# Fitting a helical minibinder to a bacterial HEAT repeat protein

## The site

A surface that mixes oily side chains with charged ones poses an awkward chemical problem, because a binder must cover the former without depriving the latter of water or a partner. The site studied here, on a bacterial HEAT repeat domain-containing protein, was such a surface, with valines and an exposed tryptophan among arginines and glutamates. The binder was a three-helix protein of 64 residues. All structures and effects on binding were computed, so they are plausible estimates and not measurements.

Target sequence: MKGRKLKKNILELLNSDDLQESLDEICQLPARQAVNPLFSFFYSTNELIRWRAITAMGAVVSGLADQDMESARVVMRRLIWNLNDESGGIGWGSPEAMGEIMARHFRLAEEYAFLLESYVNEQGNYIEHPILQRGVLWGLGRLAHSRPGLVNHAPPFLLPFMRSQDAIHRGLAVWTAGVLDRELTKPLLQYLSNDNAIIKIFIDMQFLEVTVGQLAREAISKL

Starting binder sequence: DEDDDDEDEEEEWERMERADRRMARFFSSGNFENFREFARAFGNMTDDQADRFFRRWRYLFERR

The two are predicted to dock like this:
Amino acid sequence: MKGRKLKKNILELLNSDDLQESLDEICQLPARQAVNPLFSFFYSTNELIRWRAITAMGAVVSGLADQDMESARVVMRRLIWNLNDESGGIGWGSPEAMGEIMARHFRLAEEYAFLLESYVNEQGNYIEHPILQRGVLWGLGRLAHSRPGLVNHAPPFLLPFMRSQDAIHRGLAVWTAGVLDRELTKPLLQYLSNDNAIIKIFIDMQFLEVTVGQLAREAISKL
Amino acid sequence: DEDDDDEDEEEEWERMERADRRMARFFSSGNFENFREFARAFGNMTDDQADRFFRRWRYLFERR
Repeated sequence: MKGRKLKKNILELLNSDDLQESLDEICQLPARQAVNPLFSFFYSTNELIRWRAITAMGAVVSGLADQDMESARVVMRRLIWNLNDESGGIGWGSPEAMGEIMARHFRLAEEYAFLLESYVNEQGNYIEHPILQRGVLWGLGRLAHSRPGLVNHAPPFLLPFMRSQDAIHRGLAVWTAGVLDRELTKPLLQYLSNDNAIIKIFIDMQFLEVTVGQLAREAISKL
Repeated sequence: DEDDDDEDEEEEWERMERADRRMARFFSSGNFENFREFARAFGNMTDDQADRFFRRWRYLFERR
């Protein structure tokens, strides 16, 4: 029987109704062969495919790390390198994938969480591109919701994004701040509770349309 | 063609792994000036970005 292209097979799985079942199937594929197709889907014009590919990269690389930690480190270093190439396209999805991988794999999180945190630190490895900043904030938030102790220095770095003219920056920063220490962020969280800007955010494998204010009120209630 | 993608993906993995090993050897030199030139040619970074990244990146390669 003529085999189906691996890339086509992965795309069909990402389009399925049950993403978790599809992730289990994707993780049964040879991880080294699945990585590059998933990278290519970070550039899909279909937003759902992009975010499902990021989720799948997290699952695949987490499984790869259990089998061969150094191969998983190769992928992490590629993501880091792609992110620091601010010339466009090639870095899209990288900070989100870093966050997803680290949320799923503790040892990779121990090694790399500080770097993701440093991308919002103006004294660190600050990422200046506004669209990449959205990805960094999402990746940081995903990691913070899973492993808040590994990014516990982030709260002061979120303050400028909570004041951003970009509503997606504000919402993601608020979402992230909600699971971290809120001594510094609480006044802005309270102010943003009335922010009616609507954003779309990928949480728990699905898109939610919410206001920044709704996220801020949720962040406050977790006190 | 379509059937070539699986073989191409293993070759692409091997290319990525070789590039990673090249960078690891490069970073072991400890020379920031060499990294600046590499980063401009490969990563399109300013010297300041390269210097900050080099300190963090070298650490990642040395922490195996």

In the starting model, the binder's first helix ran past the target's Arg32, Val74 and Arg77. Side chains from all three helices gathered around the target's Trp81, and the third helix reached toward its Tyr112, Phe114 and Asn125. Every change named below was made in the binder, on the best design so far.

## Charged positions of the first and third helices

The first candidate combined R52F and R56I, which were predicted neither to help nor to hurt binding. In the third helix, Phe52 rested on the target's Asn125, where Arg52 had lacked a steady partner. Ile56 kept the old arginine's contact with Asn125 and added the target's Leu115, while the binder's Phe35 left Trp81. The greasier surface brought no evident net gain, and the starting design was kept.

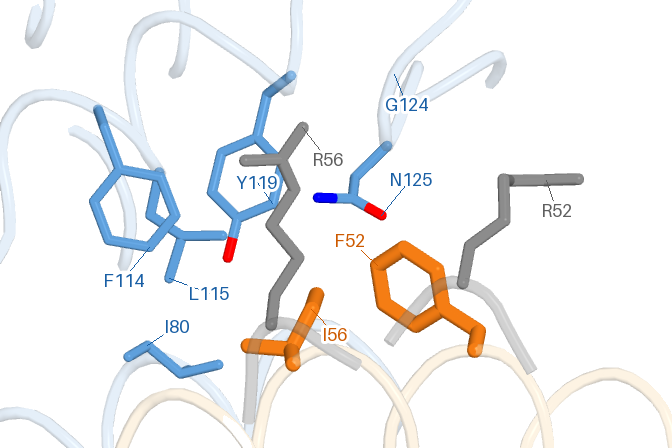
R56I and R52F near the target's Leu115 and Asn125, with old side chains in gray, new ones in orange and target residues in blue. Here and below, any dashes link polar atoms that lie close in one sampled model; a bond that most other predictions lack is treated as absent in the text.

Weaker binding was computed for E10K with L60K, which were discarded. Glu10, in the first helix, had grazed the target's Arg32 and Gln33, and Leu60, in the third, had lain against its Tyr112. The candidate could not be placed reliably, so its contacts were unknown. A positive charge near an arginine, or one replacing a nonpolar contact, could each have been responsible.

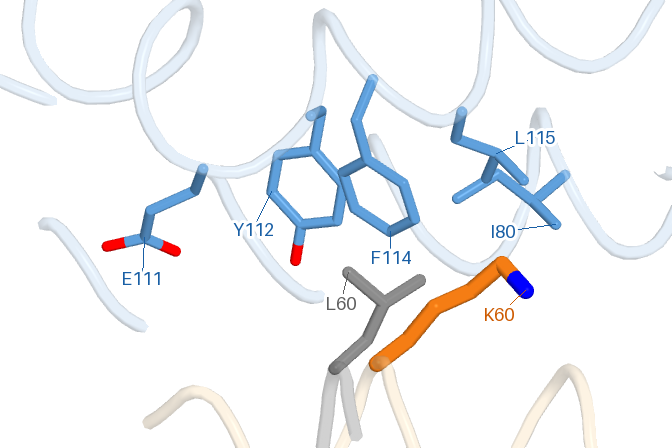
L60K with the target's Glu111, Tyr112, Phe114 and Leu115.

E12D with R64K left the predicted hold on the target as it was, and neither was retained. The shorter Asp12 still met the target's Asn36. At the binder's C-terminus, Arg64 had formed a salt bridge with the target's Glu70 while lying close to the like charge of Arg77, whereas Lys64 had no lasting contact. An attraction and a repulsion may have disappeared together. The binder's Arg56 also gained a hydrogen bond to the target's Asn84.

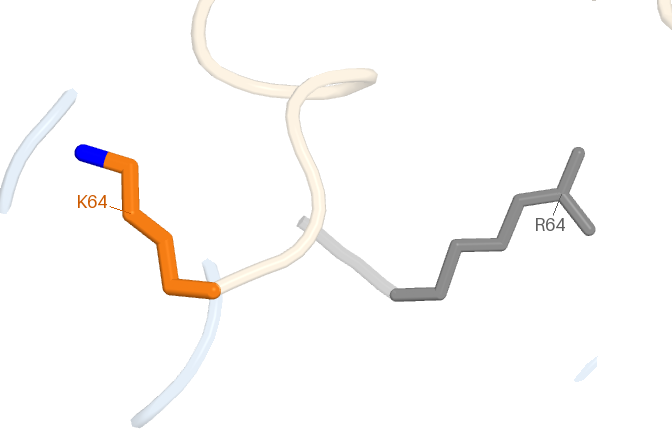
R64K, with the old binder superposed on the new pose and no target residue near enough to be shown.

## The nonpolar face of the first helix

W13F, within the binding region, favored predicted binding and became the best design so far. Trp13 had sat among the target's Arg32, Val35, Ser71, Val74 and Val75. Phe13 gave up Val74 but kept the others and reached Leu64. The binder's Glu17 now covered Val74 and formed a salt bridge with Arg32, and its Glu9 hydrogen-bonded to Asn36. The smaller ring probably fitted this largely nonpolar pocket better and let the helix settle.

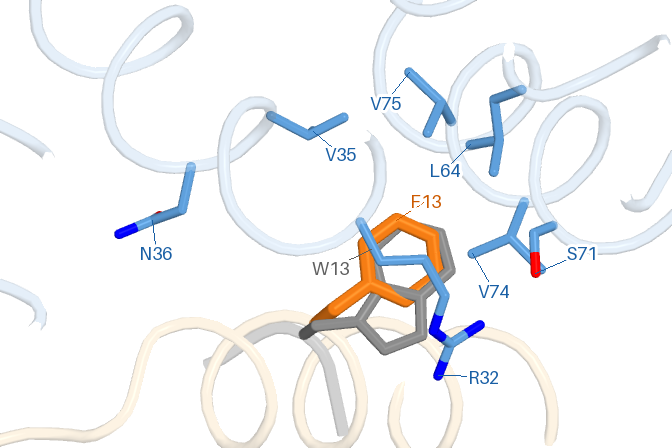
W13F among the target's Arg32, Val35, Leu64, Ser71 and Val75.

Judged against this design, the modelled hold of the M16F and F35L candidate was looser, and it was set aside. Phe16 touched the target's Val74 and Arg78, as Met16 had, and the binder's Phe13 regained Val74. In the second helix, however, Leu35 failed to maintain the contact that Phe35 had made with the target's Trp81. Either that loss or a rigid ring replacing a flexible methionine could explain the result.

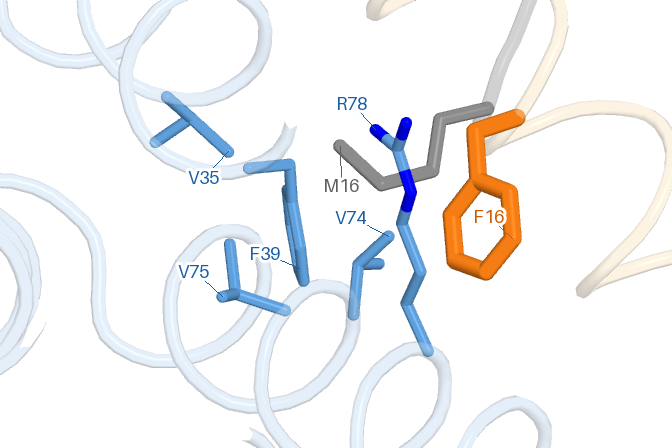
M16F beside the target's Val74 and Arg78.

Evaluated alone, M23L made no clear difference to predicted binding and was not adopted. Leucine lay on the target's Trp81 just as methionine had, and the binder's Trp57 also came to touch that ring. Either aliphatic side chain appeared to serve here.

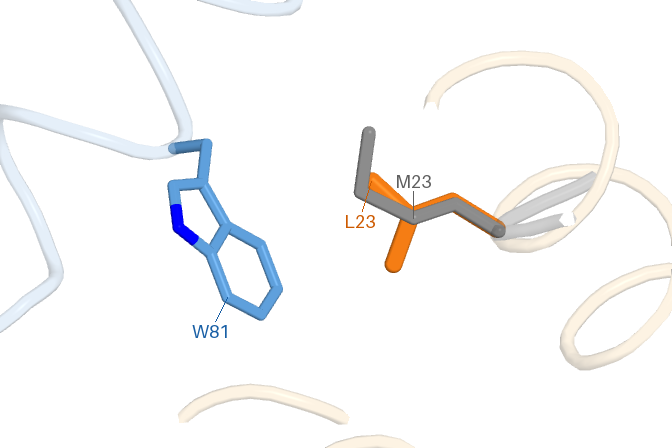
M23L against the target's Trp81.

## The C-terminal region and the neighborhood of Trp81

For R56Q with R64Q, the computed binding was tighter, and both were carried forward. Arg56 had only leaned on the target's Asn125. Gln56 kept that contact, added Leu115 and Tyr119, and hydrogen-bonded to Asn84 and Tyr119. Its amide, which can both donate and accept hydrogen bonds, could supply what the earlier isoleucine could not. Meanwhile Gln64 had no steady partner, but was free of the like-charge approach that Arg64 had made to the target's Arg73 in the preceding design. Either change may have contributed.

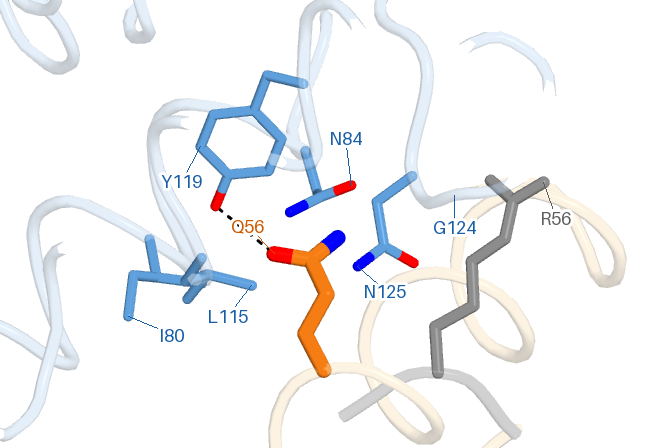
R56Q with the target's Asn84, Leu115, Tyr119 and Asn125.

A19W with R63N left the expected hold tighter again, giving a new best design so far. Ala19, in the first helix, had hardly reached the target's Arg78, whereas Trp19 lay against both Arg78 and Trp81. A broad indole suits both an arginine and another aromatic ring. Near the end of the third helix, Asn63 gave up the contact of Arg63 with the target's Phe114. Elsewhere the binder's Met16, Arg52 and Leu60 reached the target's Phe39, Asn125 and Arg77, respectively. The tryptophan seemed the likelier cause, although it was not tested alone.

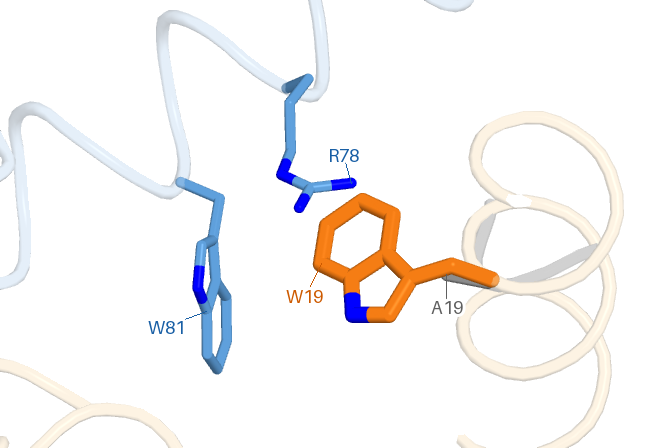
A19W beside the target's Arg78 and Trp81.

## The edges and center of the interface

Together, D4L and F54W disfavored binding in the model and were dropped. Near the binder's N-terminus, Asp4 had brushed the target's Arg4, and Leu4 only brushed its Lys5 and Asn36. Neither residue at position 54, in the third helix, engaged the target steadily. The binder's Tyr59 lost the target's Leu115, but the contacts otherwise explained little.

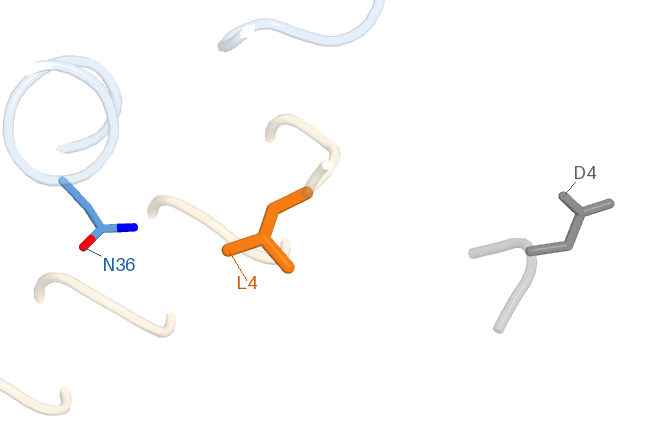
D4L near the target's Asn36, with the old binder superposed on the new pose.

Relative to the best design so far, the D20K and Q49H candidate had a far looser predicted hold and was rejected. Asp20, in the first helix, had rested on the target's Val74 and formed a salt bridge with Arg77, despite the nearby like charge of Glu70. Gln49, in the third helix, had touched the target's Glu86. No dependable pose emerged for the candidate. Reversing the charge that faced Arg77 was a plausible cause, though the histidine could not be excluded.

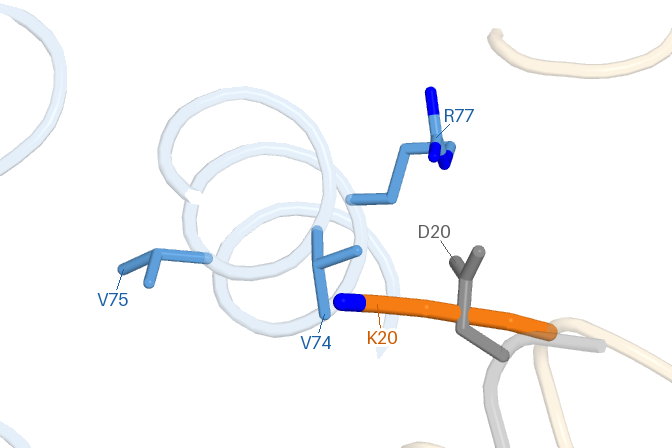
D20K with the target's Val74, Val75 and Arg77, with the candidate superposed on the earlier design's pose.

When E17I and F53V were evaluated, they helped predicted binding, and both were kept. Ile17 only skimmed the target's Arg32, Ser71 and Val74, and the binder's Glu14 took over the salt bridge that Glu17 had made with Arg32. Val53 kept the old phenylalanine's contacts with the target's Trp81 and Asn84, leaving Ile80 to the binder's Trp57. The binder's Gln49 traded its contact with Glu86 for a hydrogen bond to the backbone of the target's Asp85. Since both changed positions lost direct contact, the benefit may have come from how their neighbors settled.

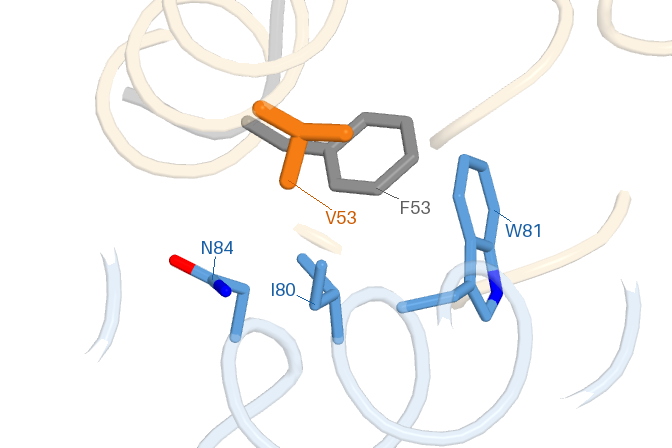
F53V with the target's Ile80, Trp81 and Asn84.

## The third helix along the target's acidic loop and nonpolar patch

The computation gave weaker binding for Q49E with R55Q, and neither was retained. Glu49 hydrogen-bonded to the side chain and backbone of the target's Ser87, but its charge lay close to Asp85, whose backbone Gln49 had bound. Gln55 lost the faint touch of Arg55 on the target's Asn125. The binder's Arg52 also lost its salt bridge to Glu86 and its hydrogen bond to the Asn84 backbone, and its Glu9 no longer bonded to Asn36. Making the binder more negative beside an acidic loop may have outweighed the new bonds.

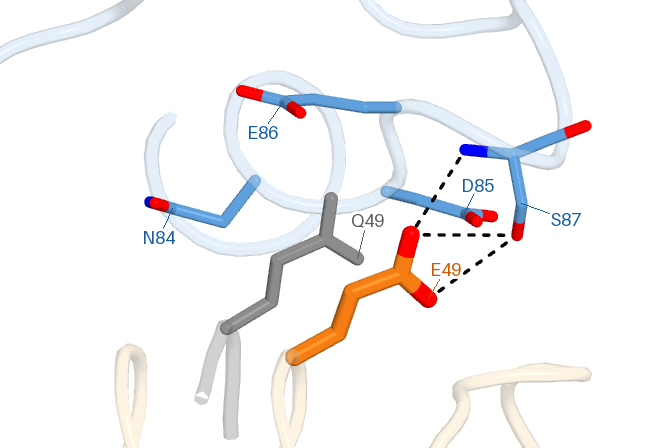
Q49E beside the target's Asn84, Asp85, Glu86 and Ser87.

W57F left the modelled hold much as it had been, so the tryptophan stayed. Phe57 kept its contacts with the target's Arg77 and Ile80 and added Trp81. The binder's Phe42 also moved onto Trp81 as its Phe35 and Phe38 moved off, and Gln49 lost its bond to the target's Asp85. The packing seemed to have been redistributed without net gain.

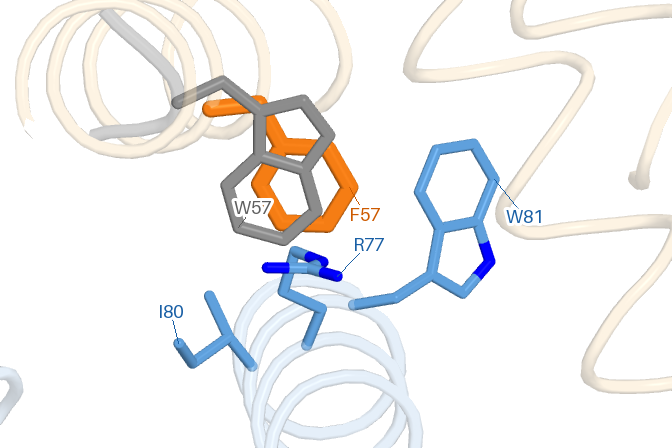
W57F with the target's Arg77, Ile80 and Trp81.

## The first helix from its N-terminus to the target's Arg77

On its own, D4L disfavored predicted binding and was not kept. Asp4 had no steady partner in this design, and Leu4 merely grazed the target's Lys5, Leu6 and Asn36. Far away, the binder's Arg52 lost its contact with Asn125 and its hydrogen bonds to the backbone of the target's Asn84 and Tyr126. Nothing local accounted for that shift.

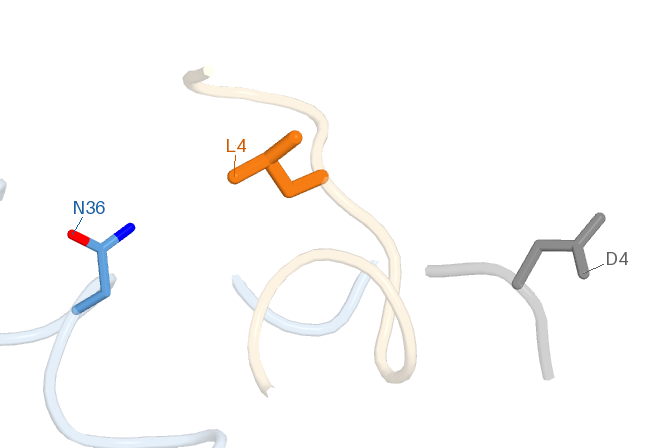
D4L as a single change near the target's Asn36, with the old binder superposed on the new pose.

Compared with the best design so far, a candidate combining D4L and E9V had an expected hold that was neither firmer nor looser, and it was not adopted. Position 4 made no steady contact before or after. Val9 still met the target's Leu6 and Gln33, but lacked the contact of Glu9 with Pro37 and its hydrogen bond to Asn36. The binder's Gln49 also lost its bond to Asp85. Leucine at position 4 was therefore not always costly, although the contacts did not show why.

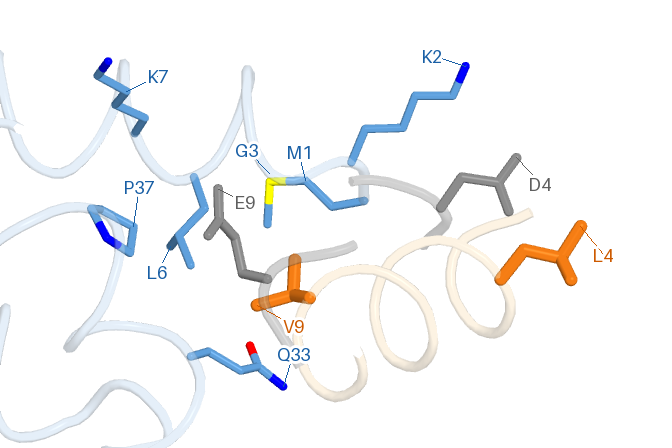
E9V and D4L with the target's Leu6, Gln33 and Pro37.

A24V and R40K, evaluated together, hurt predicted binding and were discarded. Val24 just reached the target's Arg77, which alanine had not, while position 40, in the second helix, remained without a steady partner. The binder's third helix gained contacts with the target's Ile80, Phe114 and Ser118, but its Phe35 and Phe38 left Trp81 and its Glu9 lost the bond to Asn36. Both rings had also left under W57F without a penalty, though other rings had then replaced them.

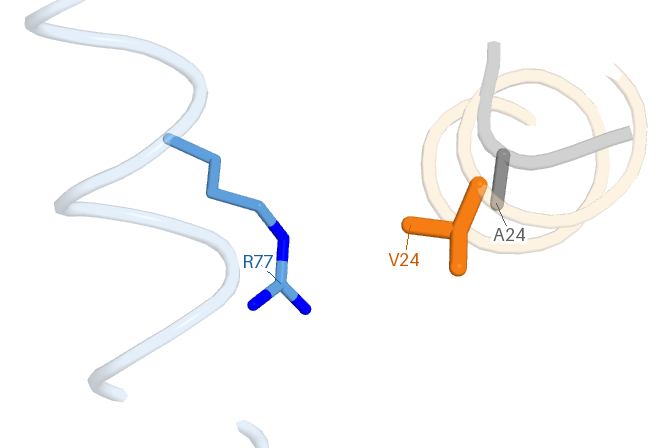
A24V beside the target's Arg77.

Much weaker binding was computed for E14N with D20Y, and the pair was rejected. Asn14 hydrogen-bonded to the target's Arg32, and Tyr20 lay against Val74 and Arg77 and hydrogen-bonded to the latter. Each thus replaced a salt bridge with a bond from a neutral group. The binder's Glu9 and Arg52 also lost hydrogen bonds to the target's Asn36 and Asn84. Together with the D20K candidate, this suggested that Arg77 needed an acidic partner, although position 20 was never changed alone.

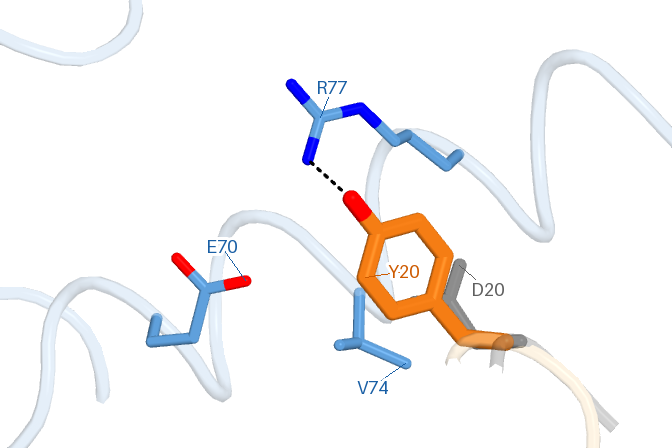
D20Y with the target's Glu70, Val74 and Arg77.

## The assembled interface

The best design overall carried W13F, E17I, A19W, F53V, R56Q, R63N and R64Q. It was predicted to bind far better than the starting design, and its interface was modelled with confidence.

Final binder sequence: DEDDDDEDEEEEFERMIRWDRRMARFFSSGNFENFREFARAFGNMTDDQADRVFRQWRYLFENQ

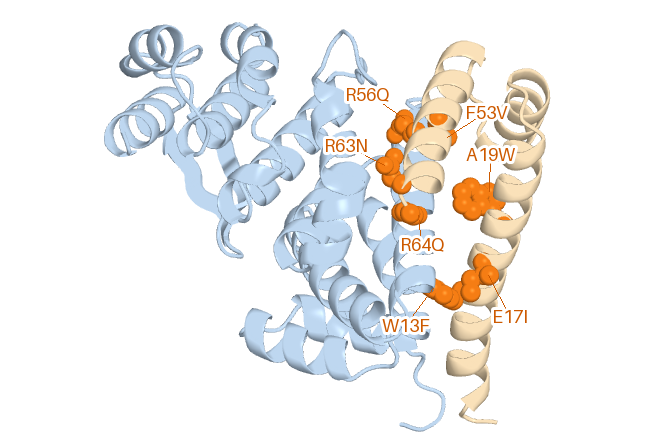
The final complex, with the target in pale blue, the binder in pale orange and the side chains that differ from the start as orange spheres.

The predictions favored nonpolar side chains of well-matched size at the center. The pocket formed by the target's Val35, Leu64 and Val75 preferred phenylalanine to tryptophan at binder position 13, with Met16 alongside. The target's Trp81 was covered by the binder's Trp19, Met23, Phe35, Phe38, Met45 and Val53, and leucine served equally at 23. Either aromatic residue tried at 57 suited the target's Arg77 and Ile80, while the binder's Tyr59 and Leu60 covered the patch formed by Tyr112, Phe114 and Leu115.

Around this core, the predictions favored matched charges and amides, though mostly on the evidence of paired changes. The binder's Asp20 paired with the target's Arg77, its Glu10 and Glu14 with Arg32, and its Arg52 with Glu86. Glutamine suited position 56, between the target's Asn84 and Tyr119, and position 49, beside the Asp85 backbone. In the final model Gln64 also hydrogen-bonded to the target's Glu111 and Tyr112. The predictions argued against removing or reversing the acids that faced the target's arginines, placing an acid beside Asp85 or a lysine at 60, uncovering Trp81, and adding a leucine at the binder's N-terminal fringe.